Changes to a minibinder against an Arc-like DNA binding domain

The target is an Arc-like DNA binding domain-containing protein from Gammaproteobacteria.

Target sequence: MSQKAWSKRMAVTVRLNDSEQERLRRKAIELNKVLINRGLEPIKDSELVHRILDQAIESAEISSSGEVIIVLK

Starting minibinder: NEFDAEFLMRKKVYFKDYLFYIDVFKNLAGKYYVYVNIVKKVPGTNDYLLLLDQFDDEKWSATGDSEEEALRKGYEIVERLIRKLEAQ

Predicted structure:
């Protein structure tokens, strides 16, 4: 049954397990230390995800075992 | 290392299913920075929802002349974001 729910934009999210969230937080802190020390604006965790995806989506492939892998060129 | 900004502390603020992280840094010049991040906890699990496009036009950081001032500004950012969530 259709509803009017999608006539109002829903927030876009990605679901992370505990390990993924913690690793993302640690990496963001590491990068933000560099940015802040250079006088640049720090980035949000969401922006880091966008930048990672920008770099990686086109490099995703299916391995012989059927797993998603990122193939560096 | 001694040539990067120093991470000083993390504070957490809970509001409904949301968890805000307030992170305070000190750069080499002795200026303090605060940075806020938000996730939404998935009830009954250890998973989180990272918000990809909510509040993109909001200022998530600030600076201060002391650790206390930067931390206070971090809490002010969280309060502002909570008010925006309540207005929805």
């Amino acid at each position: 049954m259709s509803q009017k729910a999608w006539s109002k934009r829903m927030a876009v999210t990605v679901r992370l397990n505990d390990s993924e969230q913690e690793r993302l937080r640690r990496k963001a802190i590491e990068l933000n230390k560099v940015l802040i020390n250079r006088g640049l604006e720090p980035i949000k965790d969401s922006e880091l995800v966008h930048r990672i995806l920008d770099q990686a989506i086109e490099s995703a492939e299916i391995s012989s075992s059927g797993e998603v892998i990122i193939v560096l060129k | 290392n001694e040539f990067d900004a120093e991470f000083l502390m993390r504070k957490k603020v809970y509001f409904k299913d949301y968890l805000f992280y307030i992170d305070v840094f000190k750069n080499l010049a002795g200026k303090y920075y605060v940075y806020v991040n938000i996730v939404k906890k998935v009830p009954g699990t250890n998973d989180y929802l990272l918000l990809l496009d909510q509040f993109d036009d909001e200022k998530w950081s600030a600076t201060g002349d002391s650790e206390e001032e930067a931390l206070r500004k971090g809490y002010e950012i969280v309060e502002r974001l909570i008010r925006k969530l309540e207005a929805q």

Every structure here, and every effect on binding, comes from a computational prediction rather than a measurement.

The first round makes three changes to the binder: serine in place of Tyr33, methionine in place of Leu49 and glutamate in place of Gln54. Tyr33 rests against the target's Ile36, Leu49 lies across its Thr13 and Arg15, and Gln54 just grazes its Ala11. The result is a poorer predicted binder, with no reliable placement on the target, so the starting design remains the current lead. Losing the ring at 33 or the leucine's shape at 49 could be responsible, but we cannot separate the three changes.

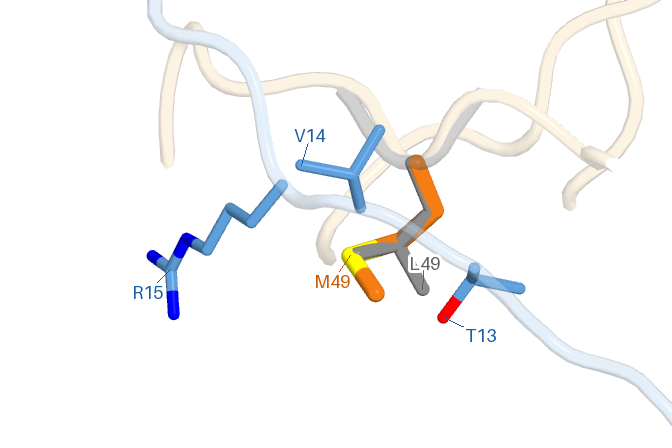
Methionine in place of Leu49, with the old side chain gray, the new one orange, and the target's Thr13, Val14 and Arg15 blue. Throughout, dashed lines are the polar contacts of just the one model drawn; the text goes by what most predictions agree on, which may be fewer bonds.

Next comes glutamine in place of Asp23, on the binder's second strand, where the aspartate only brushes the target's Ile29. The design ranks about the same, and the change is not kept. Glutamine does settle against Ile29, while the binder's Tyr35 shifts its contacts from the target's Ile43 and Lys44 toward Asn32. The gains and losses may simply cancel.

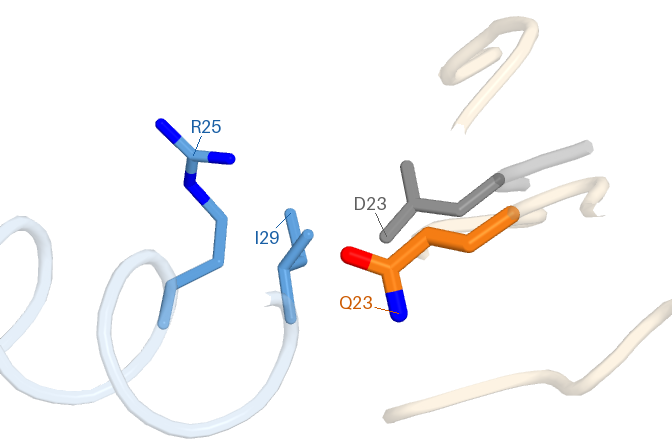
Glutamine in place of Asp23, with the target's Arg25 and Ile29.

Now consider phenylalanine in place of Leu52. This binder loop residue pairs its backbone with the target's Val12, hydrogen-bonds to His50, and nestles among Val12, Thr13, Val14, Ser46 and Val49. The change is computed to be unfavorable and is dropped. No dependable complex emerges, so we can only infer that a rigid aromatic ring is too bulky for this largely nonpolar site.

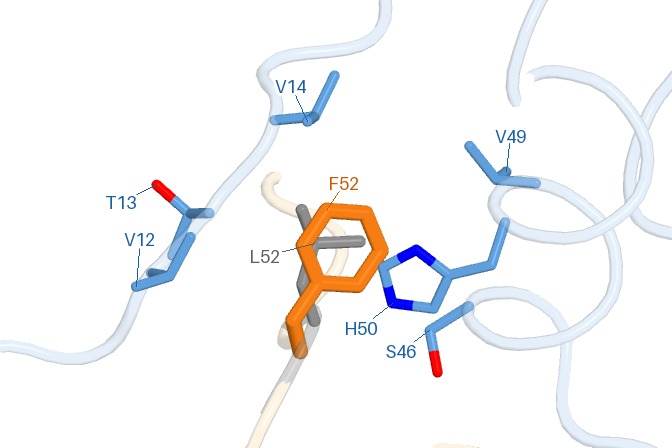
Phenylalanine in place of Leu52, with the target's Val12, Val14, Ser46, Val49 and His50.

Valine in place of Leu49 tests, on its own, the fourth-strand side chain that covers the target's Thr13 and Arg15. This is predicted to weaken binding, and leucine stays. The binder's position is again uncertain. Valine usually suits a strand, so the likelier problem is that it is too short to cover those neighbors.

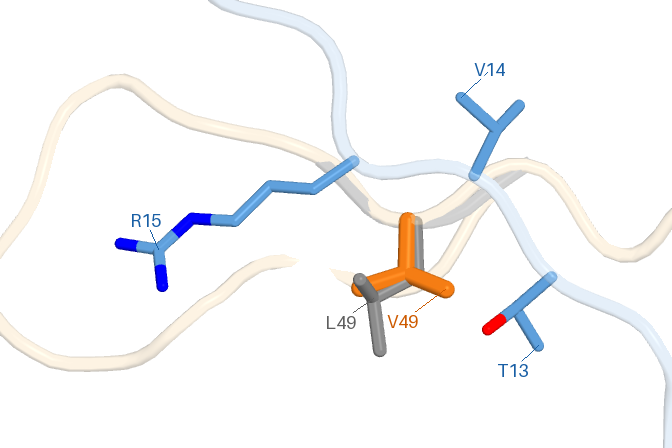
Valine in place of Leu49, with the target's Thr13, Val14 and Arg15.

On the binder's third strand, we have isoleucine in place of Tyr35. The tyrosine lies against the target's loop of Pro42, Ile43 and Lys44, and hydrogen-bonds to the backbone of the latter two. This design ranks far better and becomes the current lead. Isoleucine gives up those hydrogen bonds but touches the same residues. Nearby, the binder's Asn27 now meets the target's Ile36 and bonds to its backbone, and the binder's Tyr33 reaches Pro42. A plausible reading is that the large ring holds the surfaces apart, and a smaller side chain lets its neighbors close in.

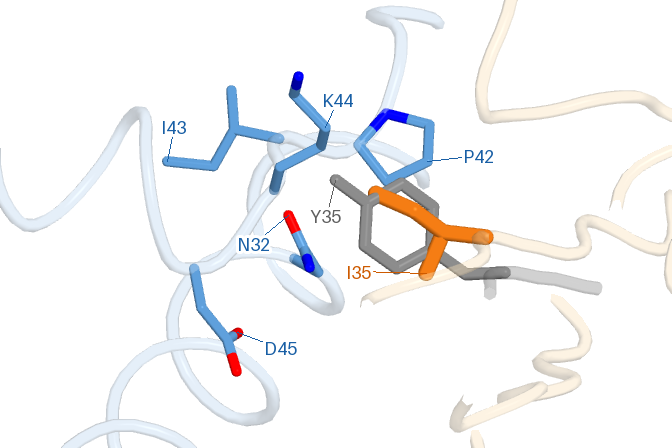
Isoleucine in place of Tyr35, with the target's Asn32, Pro42, Ile43, Lys44 and Asp45.

Near the binder's amino terminus, the next round puts tyrosine in place of Phe3, which makes only glancing contact with the target's Asn37. Predicted binding is essentially unchanged, and the current lead stands. The tyrosine leans on the target's Val34, but this contact from a terminal loop seems to add little.

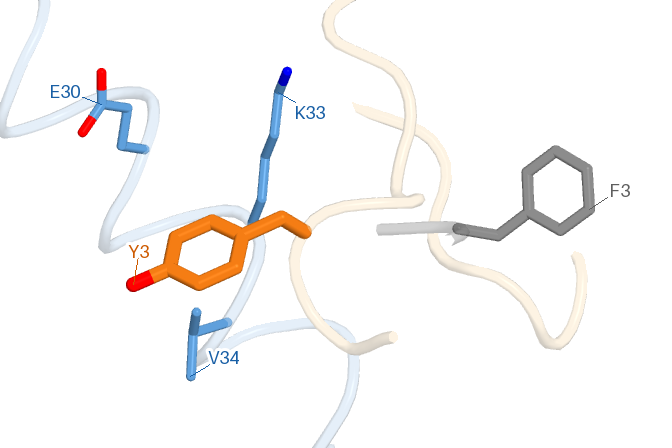
Tyrosine in place of Phe3, with the old binder laid onto the new pose, beside the target's Glu30, Lys33 and Val34.

Histidine in place of Tyr21 alters a second-strand ring that sits against the target's Arg25. The change is computed to be neutral and is not carried forward. The smaller ring hardly reaches the arginine, which suggests that this contact bears little of the load.

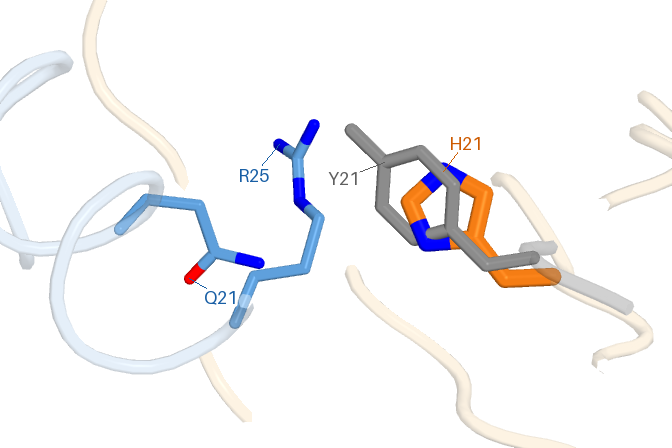
Histidine in place of Tyr21, with the target's Gln21 and Arg25.

Three changes now arrive together: leucine in place of Ile35, proline in place of Leu51 and asparagine in place of Asp53. Ile35 contacts the target's Pro42 to Lys44, Leu51 skims its Val12, Thr13 and Ser46, and Asp53 touches Val12 and bonds to its backbone. The combination is expected to be a stronger binder, and all three enter the current lead. Each new residue keeps its predecessor's contacts, while the binder's Leu50 loses the target's Val49 and the binder's Leu52 loses Thr13, so the contacts do not explain the gain. Proline might stiffen the end of the fourth strand in a useful shape, but no single change can take the credit.

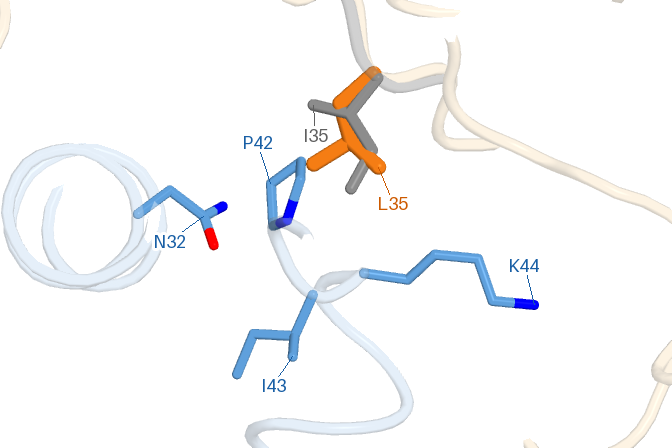
Leucine in place of Ile35, with the target's Asn32, Pro42, Ile43 and Lys44.

In the binder's loops, we next see tyrosine in place of Ala5, methionine in place of Asn46 and aspartate in place of Trp60. Ala5 tucks against the target's Lys33 and Ile36, Asn46 pairs backbone to backbone with its Asp18, and Trp60 lies along its Lys44. The design ranks worse and is set aside. Tyr5 finds no steady contact, and Met46 touches Asp18 without the backbone bond. Asp60 gains a salt bridge to Lys44, and the binder's Glu6 reaches the target's Lys33 and Asn37, but these additions apparently do not make up for what is lost.

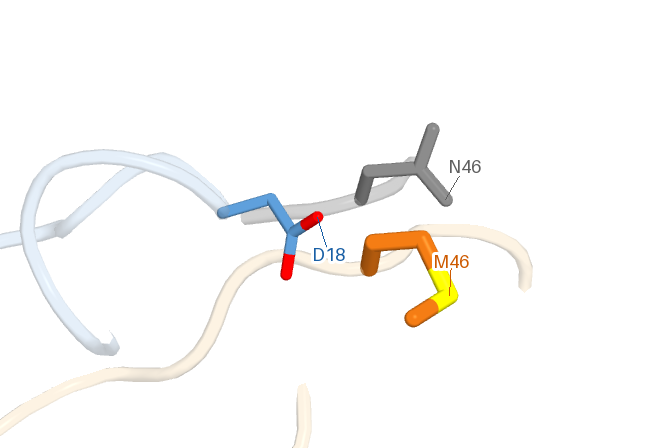
Methionine in place of Asn46, with the target's Asp18.

Aspartate in place of Asn46 changes only the binder residue whose backbone bonds to the target's Asp18. It ranks level with the current lead, which keeps its asparagine. The aspartate makes just faint contact with the target's Asn17 and Asp18. Like charges may be keeping apart, yet the backbone bond appears dispensable.

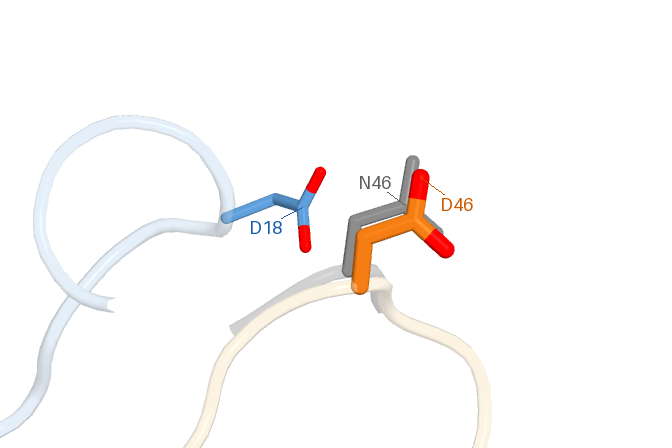
Aspartate in place of Asn46, with the target's Asp18.

One position along is serine in place of Asp47. The aspartate forms a salt bridge with the target's Arg15 and lies against Arg15, Leu16 and Asn17. Here we get a poorer predicted binder, and the change is discarded. Serine still touches Arg15 but has no charge to pair with it. The binder's Val42 also leaves Arg15, and its Asn46 loses the bond to the target's Asp18, so the salt bridge probably helps hold this whole loop in position.

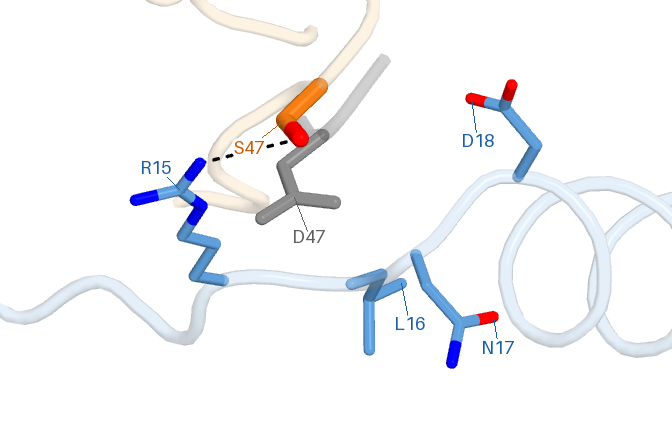
Serine in place of Asp47, with the target's Arg15, Leu16, Asn17 and Asp18.

Glutamate in place of Asp56 lengthens an acidic loop residue that, in the current lead, scarcely meets the target's Lys44. The ranking hardly moves, and aspartate stays. Glutamate finds no consistent partner on the target, so the extra reach seems to go unused.

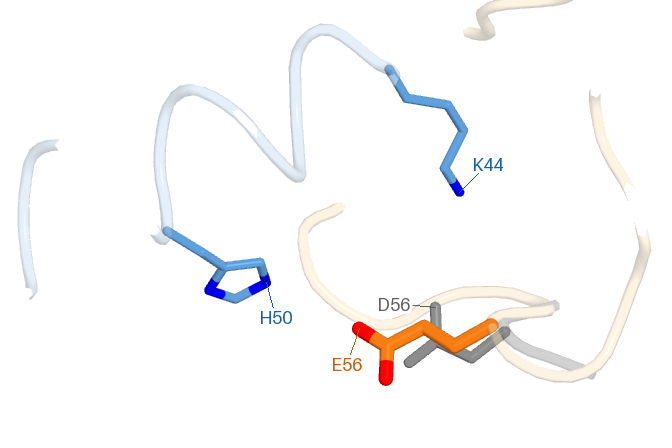
Glutamate in place of Asp56, with the target's Lys44 and His50.

Back on the second strand comes arginine in place of Lys26, a binder residue in marginal contact with the target's Ile36. This is expected to bind about as well as the current lead and is not adopted. Arginine's contact is just as marginal, and presumably neither positive side chain does much at the interface.

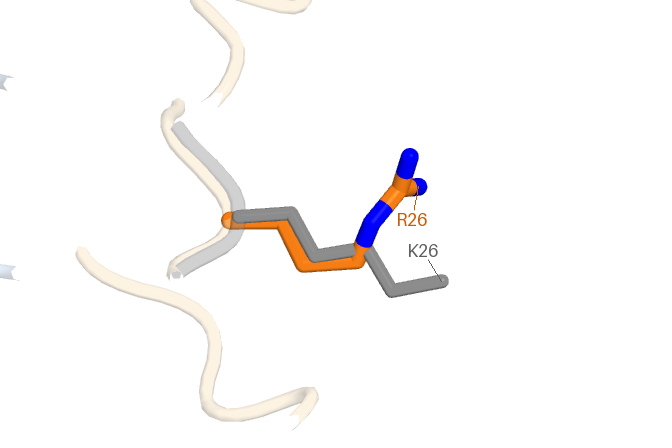
Arginine in place of Lys26, with no target residue near enough to be drawn.

Another round combines glutamate in place of Asn37, histidine in place of Asn46 and leucine in place of Asp47. The binder's Asn37, on the third strand, touches the target's Lys44 and Asp45 and bonds to the Asp45 backbone. Asn46 bonds to the target's Asp18, and Asp47 pairs with its Arg15. The set is computed to be strongly unfavorable and is dropped, leaving no trustworthy complex to inspect. Leucine cannot form the salt bridge, and glutamate would bring a negative charge close to Asp45. Both are reasonable suspects, though this round isolates neither.

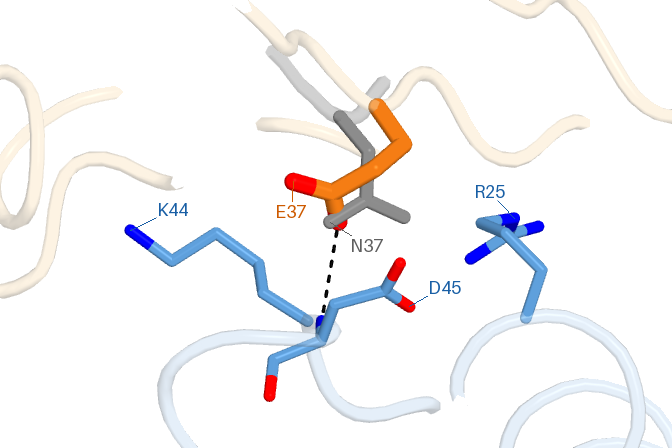
Glutamate in place of the binder's Asn37, with the target's Arg25, Lys44 and Asp45.

Alanine in place of Val36 trims a third-strand residue that lightly brushes the target's Lys44. It is predicted neither to strengthen nor to weaken binding, and valine is retained. Alanine keeps the light contact, probably because this side chain points away from the target. The bond from the binder's Asn46 to the target's Asp18 disappears, again at no evident cost.

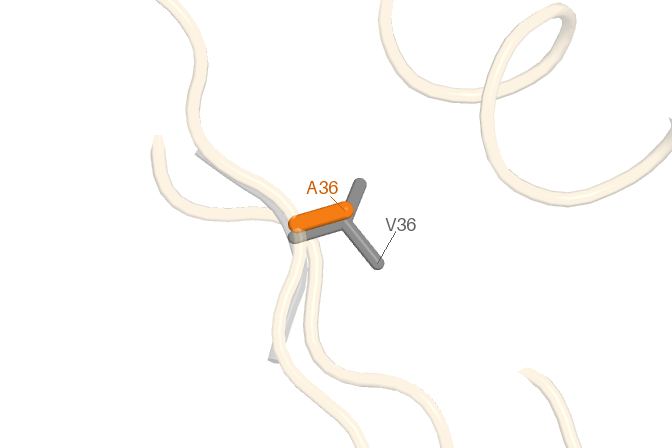
Alanine in place of Val36, with no target residue close enough to show.

Then we have glutamine in place of Trp60, whose ring lies along the target's Lys44. The two designs rank alike, so the current lead is unchanged. Glutamine keeps the contact and adds a hydrogen bond to the lysine, as does the backbone of the binder's Phe55. These polar bonds may roughly repay the loss of the ring's broad surface.

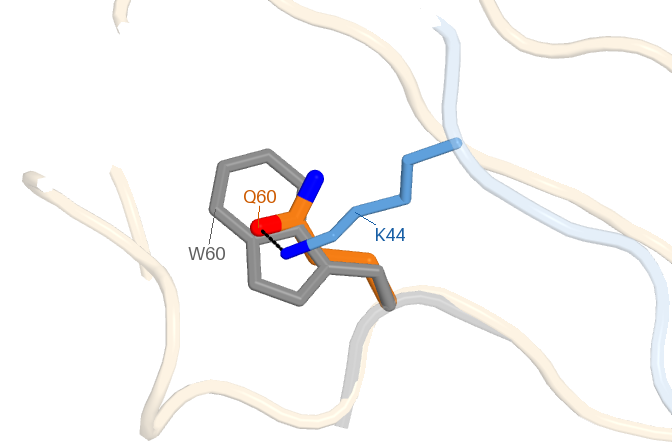
Glutamine in place of Trp60, with the target's Lys44.

Glutamine in place of Leu35 puts a polar side chain where the leucine meets the target's Pro42, Ile43 and Lys44. This is a better predicted binder, and it becomes the current lead. Glutamine touches the same residues. The binder's Asn37 gains a further hydrogen bond to the target's Asp45, while its Ser61 loses one to Glu41. Since both isoleucine and glutamine do well here, the site seems to care more about a side chain slimmer than tyrosine than about a greasy one, and an amide may sit comfortably beside the loop's polar backbone.

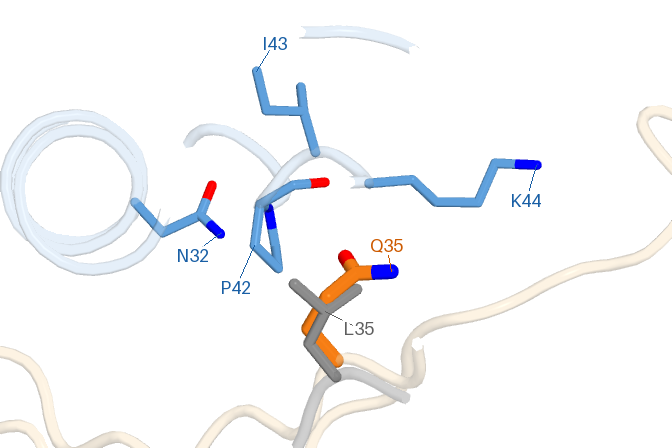
Glutamine in place of Leu35, with the target's Asn32, Pro42, Ile43 and Lys44.

That design is the best overall. It carries glutamine in place of Tyr35, proline in place of Leu51 and asparagine in place of Asp53. It ranks far better than the start, and its interface is predicted with confidence.

Final sequence: NEFDAEFLMRKKVYFKDYLFYIDVFKNLAGKYYVQVNIVKKVPGTNDYLLPLNQFDDEKWSATGDSEEEALRKGYEIVERLIRKLEAQ

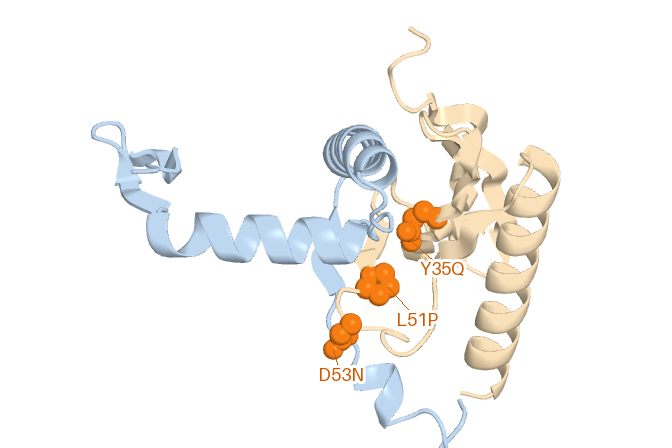
The whole final complex, with the target pale blue, the binder pale orange, and side chains that differ from the start as orange spheres.

So what does this target want from a binder? The predictions favor a strand that pairs with its exposed backbone, with the binder's Tyr48, Leu50 and Leu52 bonding to the target's Leu16, Val14 and Val12. Along that stretch they favor aspartate at binder position 47 to meet the target's Arg15, leucine at 49 to cover Thr13 and Arg15, and leucine at 52 to fit among the target's valines. Proline at 51 and asparagine at 53 belong to the best design, though neither is tested alone.

Against the target's loop from Pro42 to Lys44, the predictions favor a medium-sized side chain at binder position 35, with glutamine the best of those tried. Beside it, the binder's neutral Asn37 bonds to the target's Asp45, while its Phe25, Asn27 and Tyr33 gather around the target's Ile36.

The things to avoid, on these predictions, are tyrosine at binder position 35, phenylalanine at 52, valine at 49 and loss of the negative charge at 47. An acid at 37 is suspect, on less direct evidence. The single changes tried at 3, 21, 23, 26, 36, 46, 56 and 60 make little computed difference, even when they add a contact. What the predictions favor most is keeping the paired strand and its salt bridge intact while easing the fit at position 35.